# Tuning a nanobody against a stage 0 sporulation protein A homolog

The target, a bacterial stage 0 sporulation protein A homolog: MKIAICDDNMEERNILASHCKELGYDDIDLYICGEDYLNRNTSPDVLFLDIGMEDINGLELKEFLDRTDNYTYIIFYTAHSEMMENTFGRNVIGFLHKPASLRQIQRCLQKAAYYRKEFSKIILEDKQFLCSEIIYIEADGVYTLLHIANNSIHSSRKTIRDWAEELQEQAFFQIHRSYIINLRHVQSILNWKIKLSSNQFLSVSRKRRKEFQETYQKYLLHKAEY

The starting nanobody, numbered sequentially: DVQLQESGGGSVQAGGSLTLSCTASGLKFSRNFMGWYRQAPGKERELIATITSRGHARYKDSVQGRFIITRDNTGDNTKSTVTLQMNRLKPEDTAVYYCNTYDADTKEDTWGQGTRVTVSS

Structure prediction before any mutation:
Amino acid sequence: MKIAICDDNMEERNILASHCKELGYDDIDLYICGEDYLNRNTSPDVLFLDIGMEDINGLELKEFLDRTDNYTYIIFYTAHSEMMENTFGRNVIGFLHKPASLRQIQRCLQKAAYYRKEFSKIILEDKQFLCSEIIYIEADGVYTLLHIANNSIHSSRKTIRDWAEELQEQAFFQIHRSYIINLRHVQSILNWKIKLSSNQFLSVSRKRRKEFQETYQKYLLHKAEY
Amino acid sequence: DVQLQESGGGSVQAGGSLTLSCTASGLKFSRNFMGWYRQAPGKERELIATITSRGHARYKDSVQGRFIITRDNTGDNTKSTVTLQMNRLKPEDTAVYYCNTYDADTKEDTWGQGTRVTVSS
């Protein structure tokens, strides 16, 4: 998960970065102002955003991003509690007063990680689809076919290996050299035969059965937690 | 009152270029965004490019690398001109293009009258 921290105070940037690293988030970029953030034209997963910056302040930056195709989740991190009513926006998921505890920061990052998984999108033929809409992916010659919950099928030039790598942090699992399933769409499993929400049945290859059982058990435990 | 004067547009063959211009007057010395939206027949109006008062621009993915928005603030900062350079035009770029201003403090939009762009194959 890629984290950005935008704050014009060097000590605050470094303290927050240290807290994120302590929580196990190592991919962190620091920005000294709103202009610095816009100039680098990056796409982090999460932006910690101070309000009280000169020139382009945090509220102005949020308004600008809200009007674009921005997918970055925003967590305001600021001493300006009086501005909380003005921080609601399409991708705003949290508001933290300085100084925030390690636990408060952890909860915001966990929320961001959850939303990133549940609302992740892919682009097929210039259309966006939620990862949750994909039932399964199958190999078809030099293409792969993505089976969507609305019963549509879309082709891609990505290989099964390419999809496995791209979707590795999502709830997908490769059950066969030719099949990747979305664990969200598993309805039942009997004798290593998986019934999907599309009423199709796919078998887990013998070599993949142990890892599938372990992965699916972890998936069910994690889902029950959230 | 913010007032918008649009110019440019017209017809061009695919692969060609066009330039749109928009001058906004009556702007406050506040945080505002200017940009261009387009609306093709039977479709919703969509943002194509937007730019801050400091010149920071963002683009819709379908036009990234082909379209360039620039902004020039003049005089006492009550006027701004934005220019949209449209390169390597495609038939799917055919639409009415609207200049827009957005006041980030009041959250109010002002719209131009629209400029027709036609790209023939």

All structures and binding effects here come from calculation, not experiment.

## 1. What does T50->V + R54->E do?

In the binder's CDR2, T50 rests against target F64, while R54 forms salt bridges with target E35 and D55.

Prediction: The modelled interaction gets weaker, so the starting nanobody remains the reference. V50 still meets F64, but the new glutamate sits near E35. Trading attraction for repulsion is the likely cost.

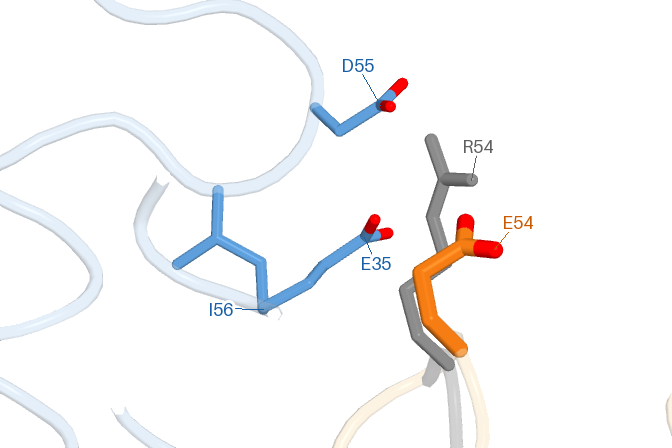
R54->E beside target E35, D55 and I56, with the old side chain gray, the new one orange and target residues blue. Dashes in these pictures mark polar contacts in a single prediction; the text counts only contacts that most of the models share.

## 2. How does F33->L + D109->N fare?

Binder F33, in CDR1, lies against target E60, E63, F64 and R67. D109, in CDR3, makes a salt bridge to that same arginine.

Prediction: The pair is strongly disfavored by the calculation and is dropped. No reliable pose emerges. Neutralizing R67's partner could be responsible, as could shrinking the ring.

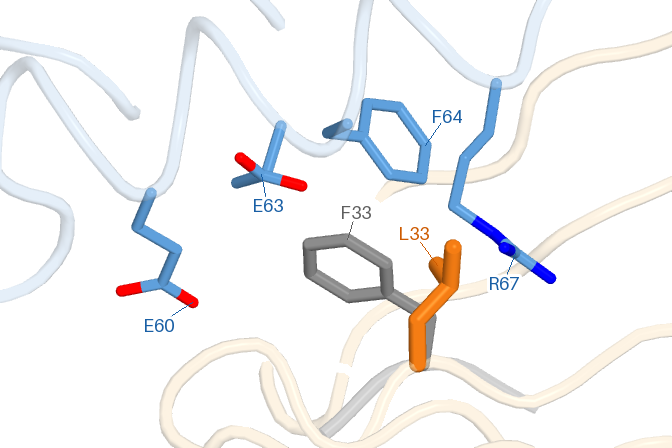
F33->L laid onto the reference pose, with target E60, E63, F64 and R67.

## 3. What about T52->S + R54->K + D109->Y?

Binder T52 touches target F64, R54 pairs with target E35 and D55, and D109 pairs with target R67.

Prediction: These substitutions are predicted to destabilize the complex and are not kept. The nanobody docks differently, with S52 and K54 at target E54 and Y109 at target E35. Losing the original salt bridges may have unseated it.

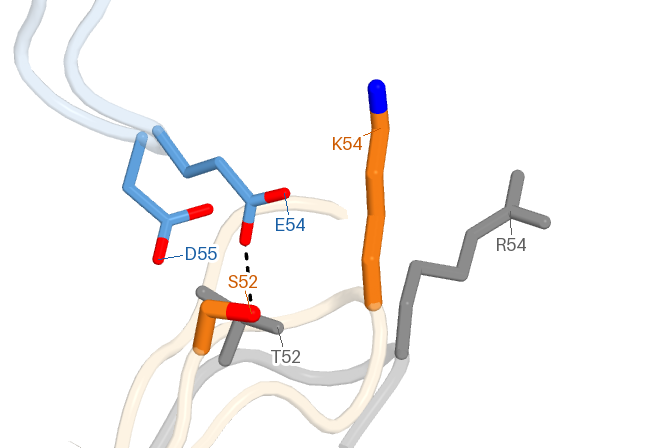
R54->K and T52->S near target E54 and D55, with the old binder laid onto the new pose.

## 4. Where does F33->L + R54->N + R58->Y lead?

Binder F33 covers target E60, E63, F64 and R67, and R54 has its salt bridges. R58, in CDR2, hydrogen-bonds to target N41 and the L38 backbone while touching F64 and T68.

Prediction: The modelled interaction gets stronger, and this design becomes the reference. L33 keeps the ring's contacts except R67, N54 lies against target D55 and I56, and Y58 rests on F64 and T68. An aromatic neighbor plausibly suits F64, though no substitution can take sole credit. With leucine accommodated here, D109->N looks the likelier culprit in design 2.

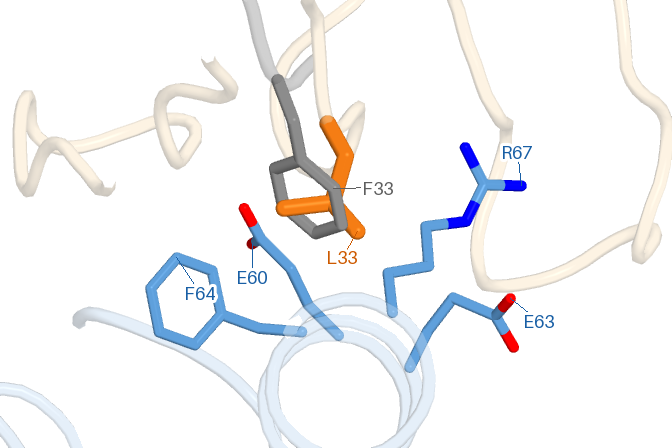
F33->L with target E60, E63, F64 and R67.

## 5. What comes of R31->G + T52->L?

Binder R31, in CDR1, now leans on target N57, and T52 touches target I56 and F64.

Prediction: The combination is predicted to be advantageous and is carried forward as the new reference. L52 reaches target I56, E60 and F64, G31 only grazes the surface, and binder H56 trades its hydrogen bond to target N39 for one to E35. Leucine probably fills the hydrophobic space better than threonine, although glycine may contribute too.

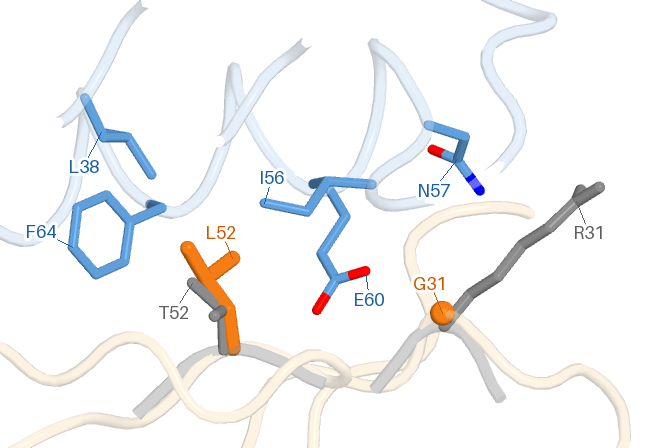
T52->L and R31->G with target L38, I56, N57, E60 and F64.

## 6. What is the effect of L52->N + H56->Y?

Binder L52 nestles against target I56, E60 and F64. H56, also in CDR2, hydrogen-bonds to target E35 and touches L38.

Prediction: Binding is computed to be much weaker, and the reference stands. The nanobody moves to target L221 and E225, near the C-terminus. A polar asparagine likely suits the original hydrophobic patch poorly, and tyrosine may not replace histidine's bond.

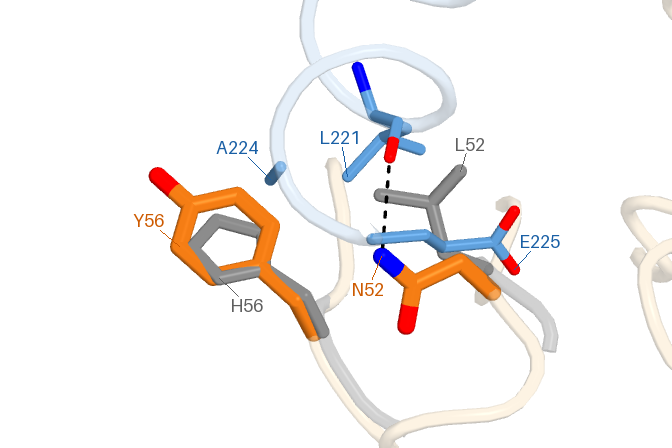
L52->N and H56->Y near target L221, A224 and E225, with the old binder laid onto the new pose.

## 7. How does the complex respond to S53->D + Y102->A?

Binder S53, in CDR2, hydrogen-bonds to target E60 through both backbone and side chain. Y102, in CDR3, lies across target E63 and R67.

Prediction: This pair is predicted to be very damaging and is discarded. D53 puts a negative charge beside E60, A102 hardly reaches R67, and binder N100 loses its bond to R67. Repulsion and lost packing probably both matter.

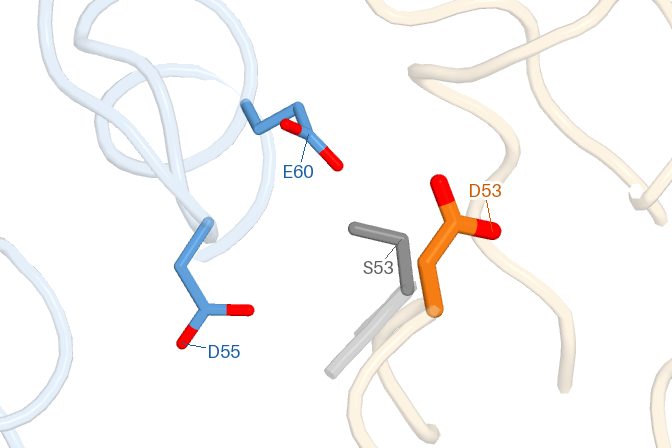
S53->D near target D55 and E60.

## 8. What happens with L33->F + L52->Y + Y102->N?

Binder L33 contacts target E63 and F64, L52 meets I56, E60 and F64, and Y102 covers E63 and R67.

Prediction: The calculation strongly disfavors the trio, leaving the reference in place. The model finds no dependable pose. The new rings might crowd F64, while asparagine offers R67 less surface than tyrosine.

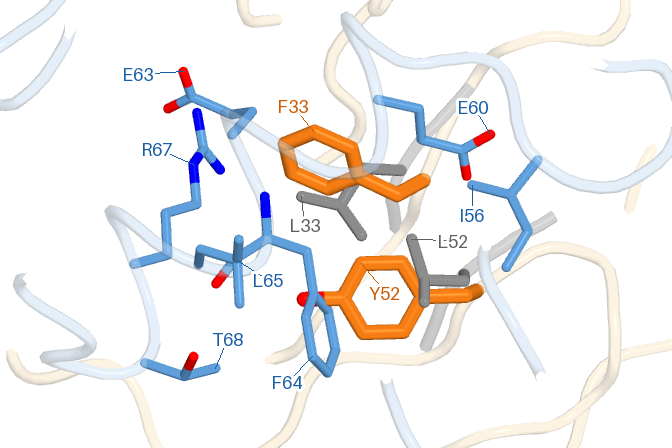
L52->Y and L33->F laid onto the reference pose, with target residues including I56, E63, F64 and R67.

## 9. How about L33->F + H56->Y + Y58->R?

Binder L33 and Y58 flank target F64, and H56 bonds to target E35. Positions 33 and 58 return to their starting residues.

Prediction: The modelled interaction gets far weaker, so none is kept. The docking is too uncertain to explain why. Since F33 and R58 sat at the starting interface, suspicion falls on Y56 or a poor match with the intervening substitutions.

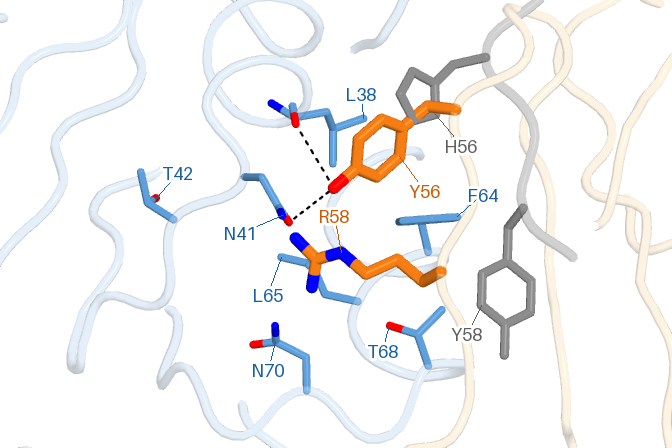
H56->Y and Y58->R with target residues including L38, N41, F64 and T68.

## 10. What does L33->K + A104->Y + K107->R change?

Binder L33 touches target E63 and F64. In CDR3, A104 sits against target L59 and E60, and K107 hydrogen-bonds to the backbone of target N86.

Prediction: These changes are predicted to destabilize the complex severely and are set aside. The nanobody relocates, with K33 at target I153, Y104 around D140 and Y143, and R107 paired with E125. A charge beside F64 or extra bulk beside L59 may spoil the original fit.

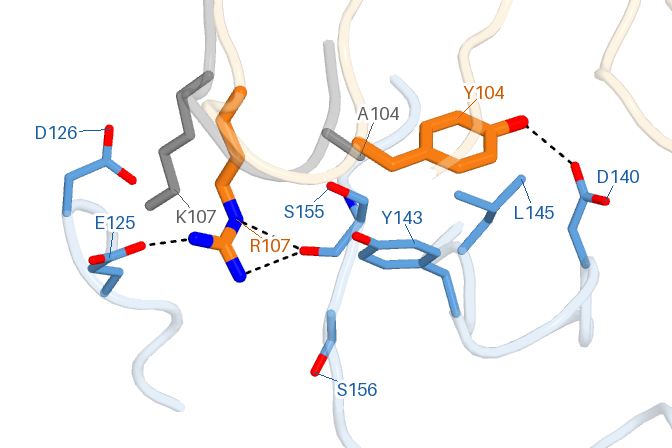
A104->Y and K107->R near target E125, D140, Y143 and S155, with the old binder laid onto the new pose.

## 11. How does G31->Y + H56->Q + A104->R play out?

Binder G31 skims target N57 and E60, H56 bonds to E35, and A104 contacts L59 and E60.

Prediction: Strongly disfavored by the calculation, this design is not carried forward. Y31 finds no lasting partner, Q56 bonds to target N39 instead of E35, and R104 keeps only L59. Binder N54 also loses hydrogen bonds it makes to target E35 and D55 in the reference, so a disrupted polar network is a plausible cause.

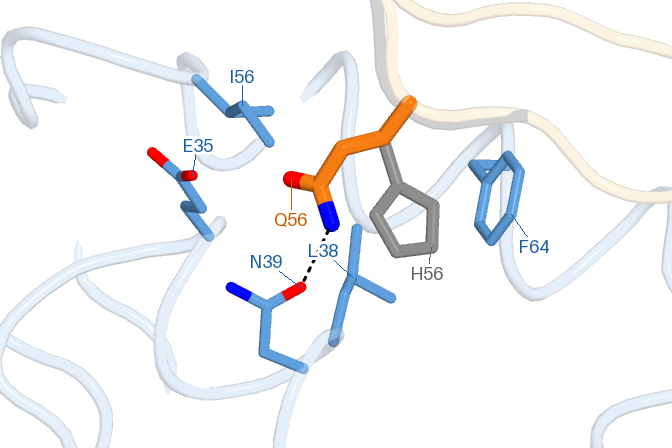
H56->Q with target E35, L38, N39, I56 and F64.

## 12. What follows from S53->N + K107->M?

Binder S53 hydrogen-bonds to target E60, and K107 to the backbone of target N86.

Prediction: The pair is predicted to be damaging, and the reference holds. N53 retains only its backbone bond, M107 touches N86 without bonding, and binder N54 loses its bond to target D55. The missing hydrogen bonds probably explain the decline.

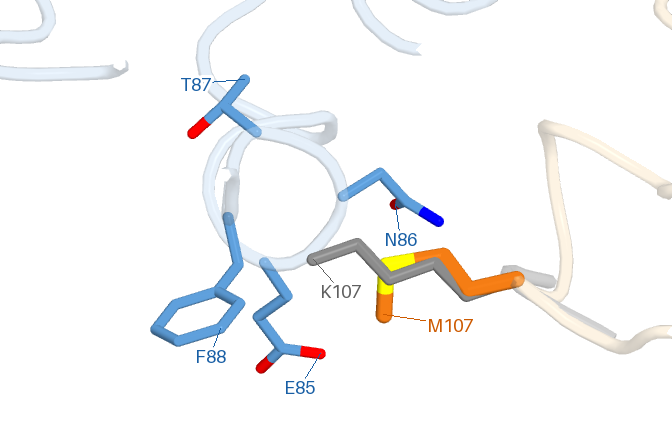
K107->M with target E85, N86, T87 and F88.

## 13. Where does F29->L + N54->E + D109->E take the design?

Binder F29, in CDR1, brushes target N57. N54 hydrogen-bonds to target E35 and D55, and D109 pairs with R67.

Prediction: The modelled interaction gets much weaker, and all three are dropped. L29 has no stable contact, and glutamate at 54 again faces E35, suggesting repulsion. E109 scarcely meets R67 despite keeping its charge, so side-chain length may matter.

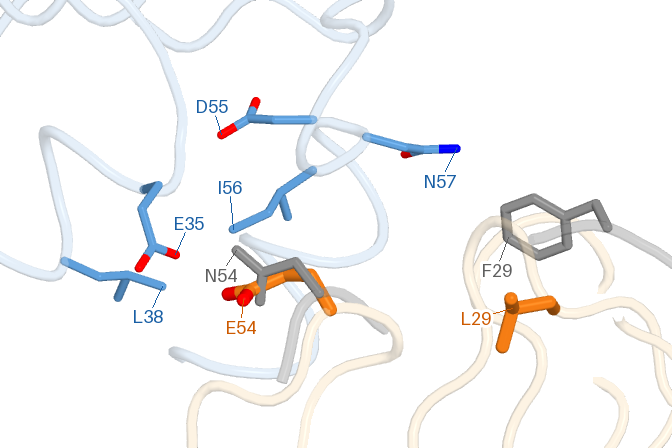
N54->E and F29->L with target E35, L38, D55, I56 and N57.

## 14. What results from N32->H + N54->R + Y58->S?

Binder N32, in CDR1, grazes target E60. N54 bonds to target E35 and D55, while Y58 rests on F64 and T68.

Prediction: The set is predicted to be highly damaging and is not adopted. H32 stays peripheral, R54 fails to recover its original salt bridges, and binder Y37 and N100 lose their bonds to target R67. S58 keeps tyrosine's neighbors but presumably covers them less well.

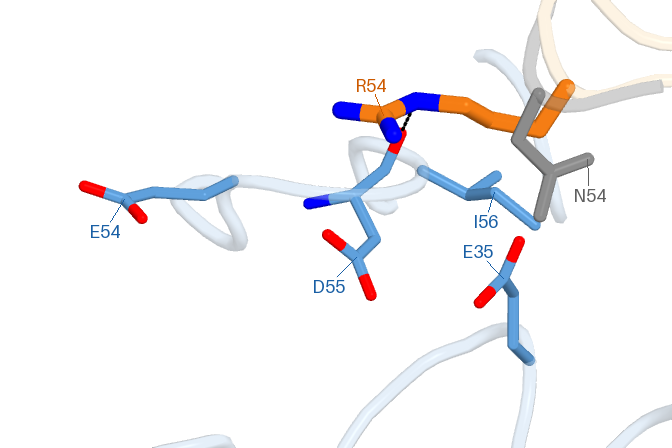
N54->R with target E35, E54, D55 and I56.

## 15. What does N32->D + Y58->W bring?

Binder N32 lies at the fringe of target E60, and Y58 contacts target F64 and T68.

Prediction: Both are predicted to be tolerated, with essentially no change, so the reference stays. W58 meets the same residues, suggesting that another large ring can serve. D32 may be too peripheral for E60 to repel it much.

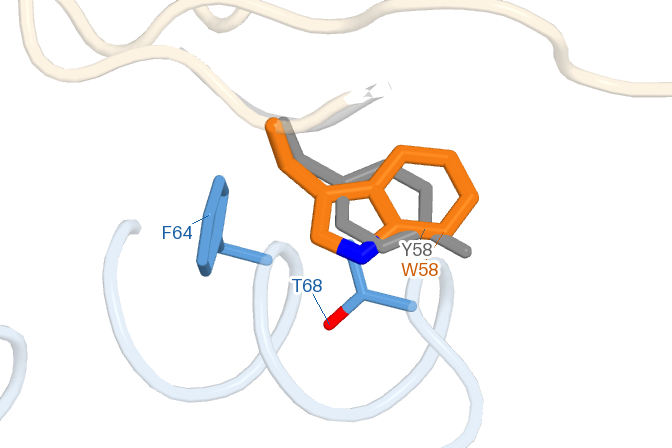
Y58->W against target F64 and T68.

## 16. How does N32->V + T50->K + L52->I turn out?

Binder N32 makes slight contact with target E60. T50 and L52 both touch target F64, with L52 also reaching I56 and E60.

Prediction: The calculation heavily disfavors this design, and it is discarded. No trustworthy pose is found. Lysine may sit badly between target F64 and the positive R67, though isoleucine's different branching could also interfere.

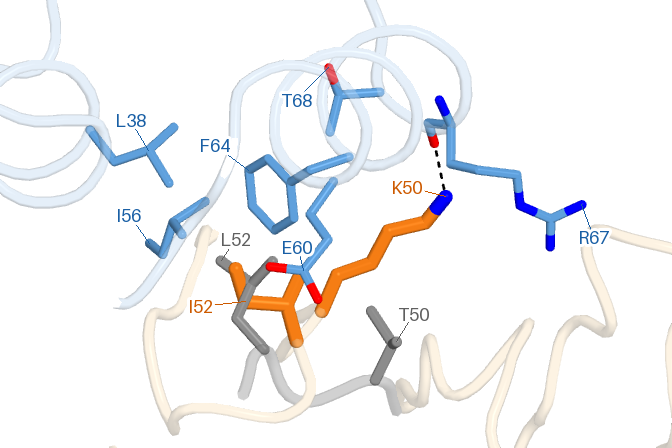
L52->I and T50->K laid onto the reference pose, with target residues including I56, F64 and R67.

## 17. What happens with G31->Q + D105->E?

Binder G31 skims target N57 and E60. D105, in CDR3, only brushes target L59, M83 and N86.

Prediction: The modelled interaction is about unchanged, and the reference is retained. Q31 hydrogen-bonds to the backbone of target N57, and E105 also bonds to N57. Such bonds at the rim may do little more than replace bonds to water.

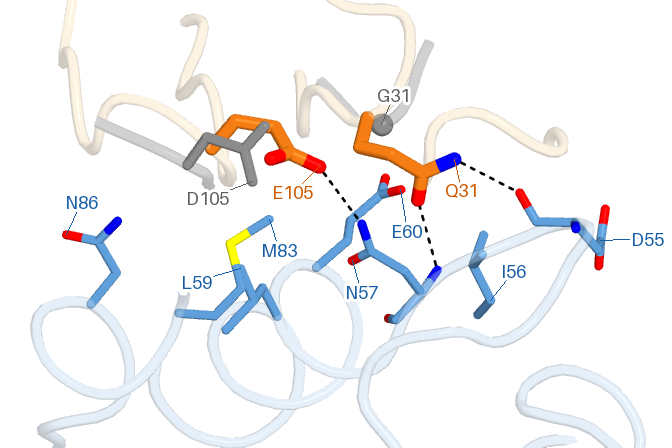
G31->Q and D105->E with target residues including N57, L59, E60, M83 and N86.

## What the predictions favor

The best is design 5, carrying R31->G + F33->L + T52->L + R54->N + R58->Y. It is predicted to bind far better than the start, with moderate confidence in the modelled interface.

Its sequence: DVQLQESGGGSVQAGGSLTLSCTASGLKFSGNLMGWYRQAPGKERELIATILSNGHAYYKDSVQGRFIITRDNTGDNTKSTVTLQMNRLKPEDTAVYYCNTYDADTKEDTWGQGTRVTVSS

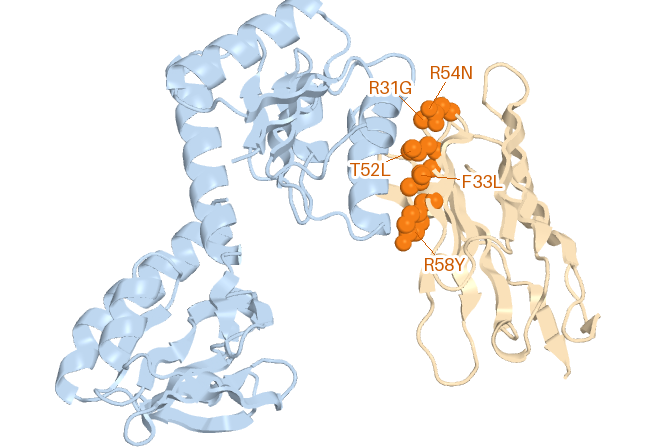
The final complex, with the target pale blue, the binder pale orange and side chains that differ from the start as orange spheres.

Because substitutions came in groups, the preferences at single positions are inferences. The predictions favor hydrophobic cover for target F64 and I56: leucines at binder positions 33 and 52, a compact T50, and tyrosine or tryptophan at 58.

Around that core, they favor uncharged hydrogen-bond donors for the target's acids, with binder S53 at E60, N54 at E35 and D55, and H56 at E35. Target R67 is best served by the salt bridge from binder D109, hydrogen bonds from framework Y37 and CDR3 N100, and the ring of Y102. A small A104 fits beside target L59, and K107 bonds to the target N86 backbone.

Binder positions 31, 32 and 105 allow some variation without predicted gain. The calculations argue against acids at 53 or 54, lysine beside target F64, bulk at 104, and replacing the partners of target R67.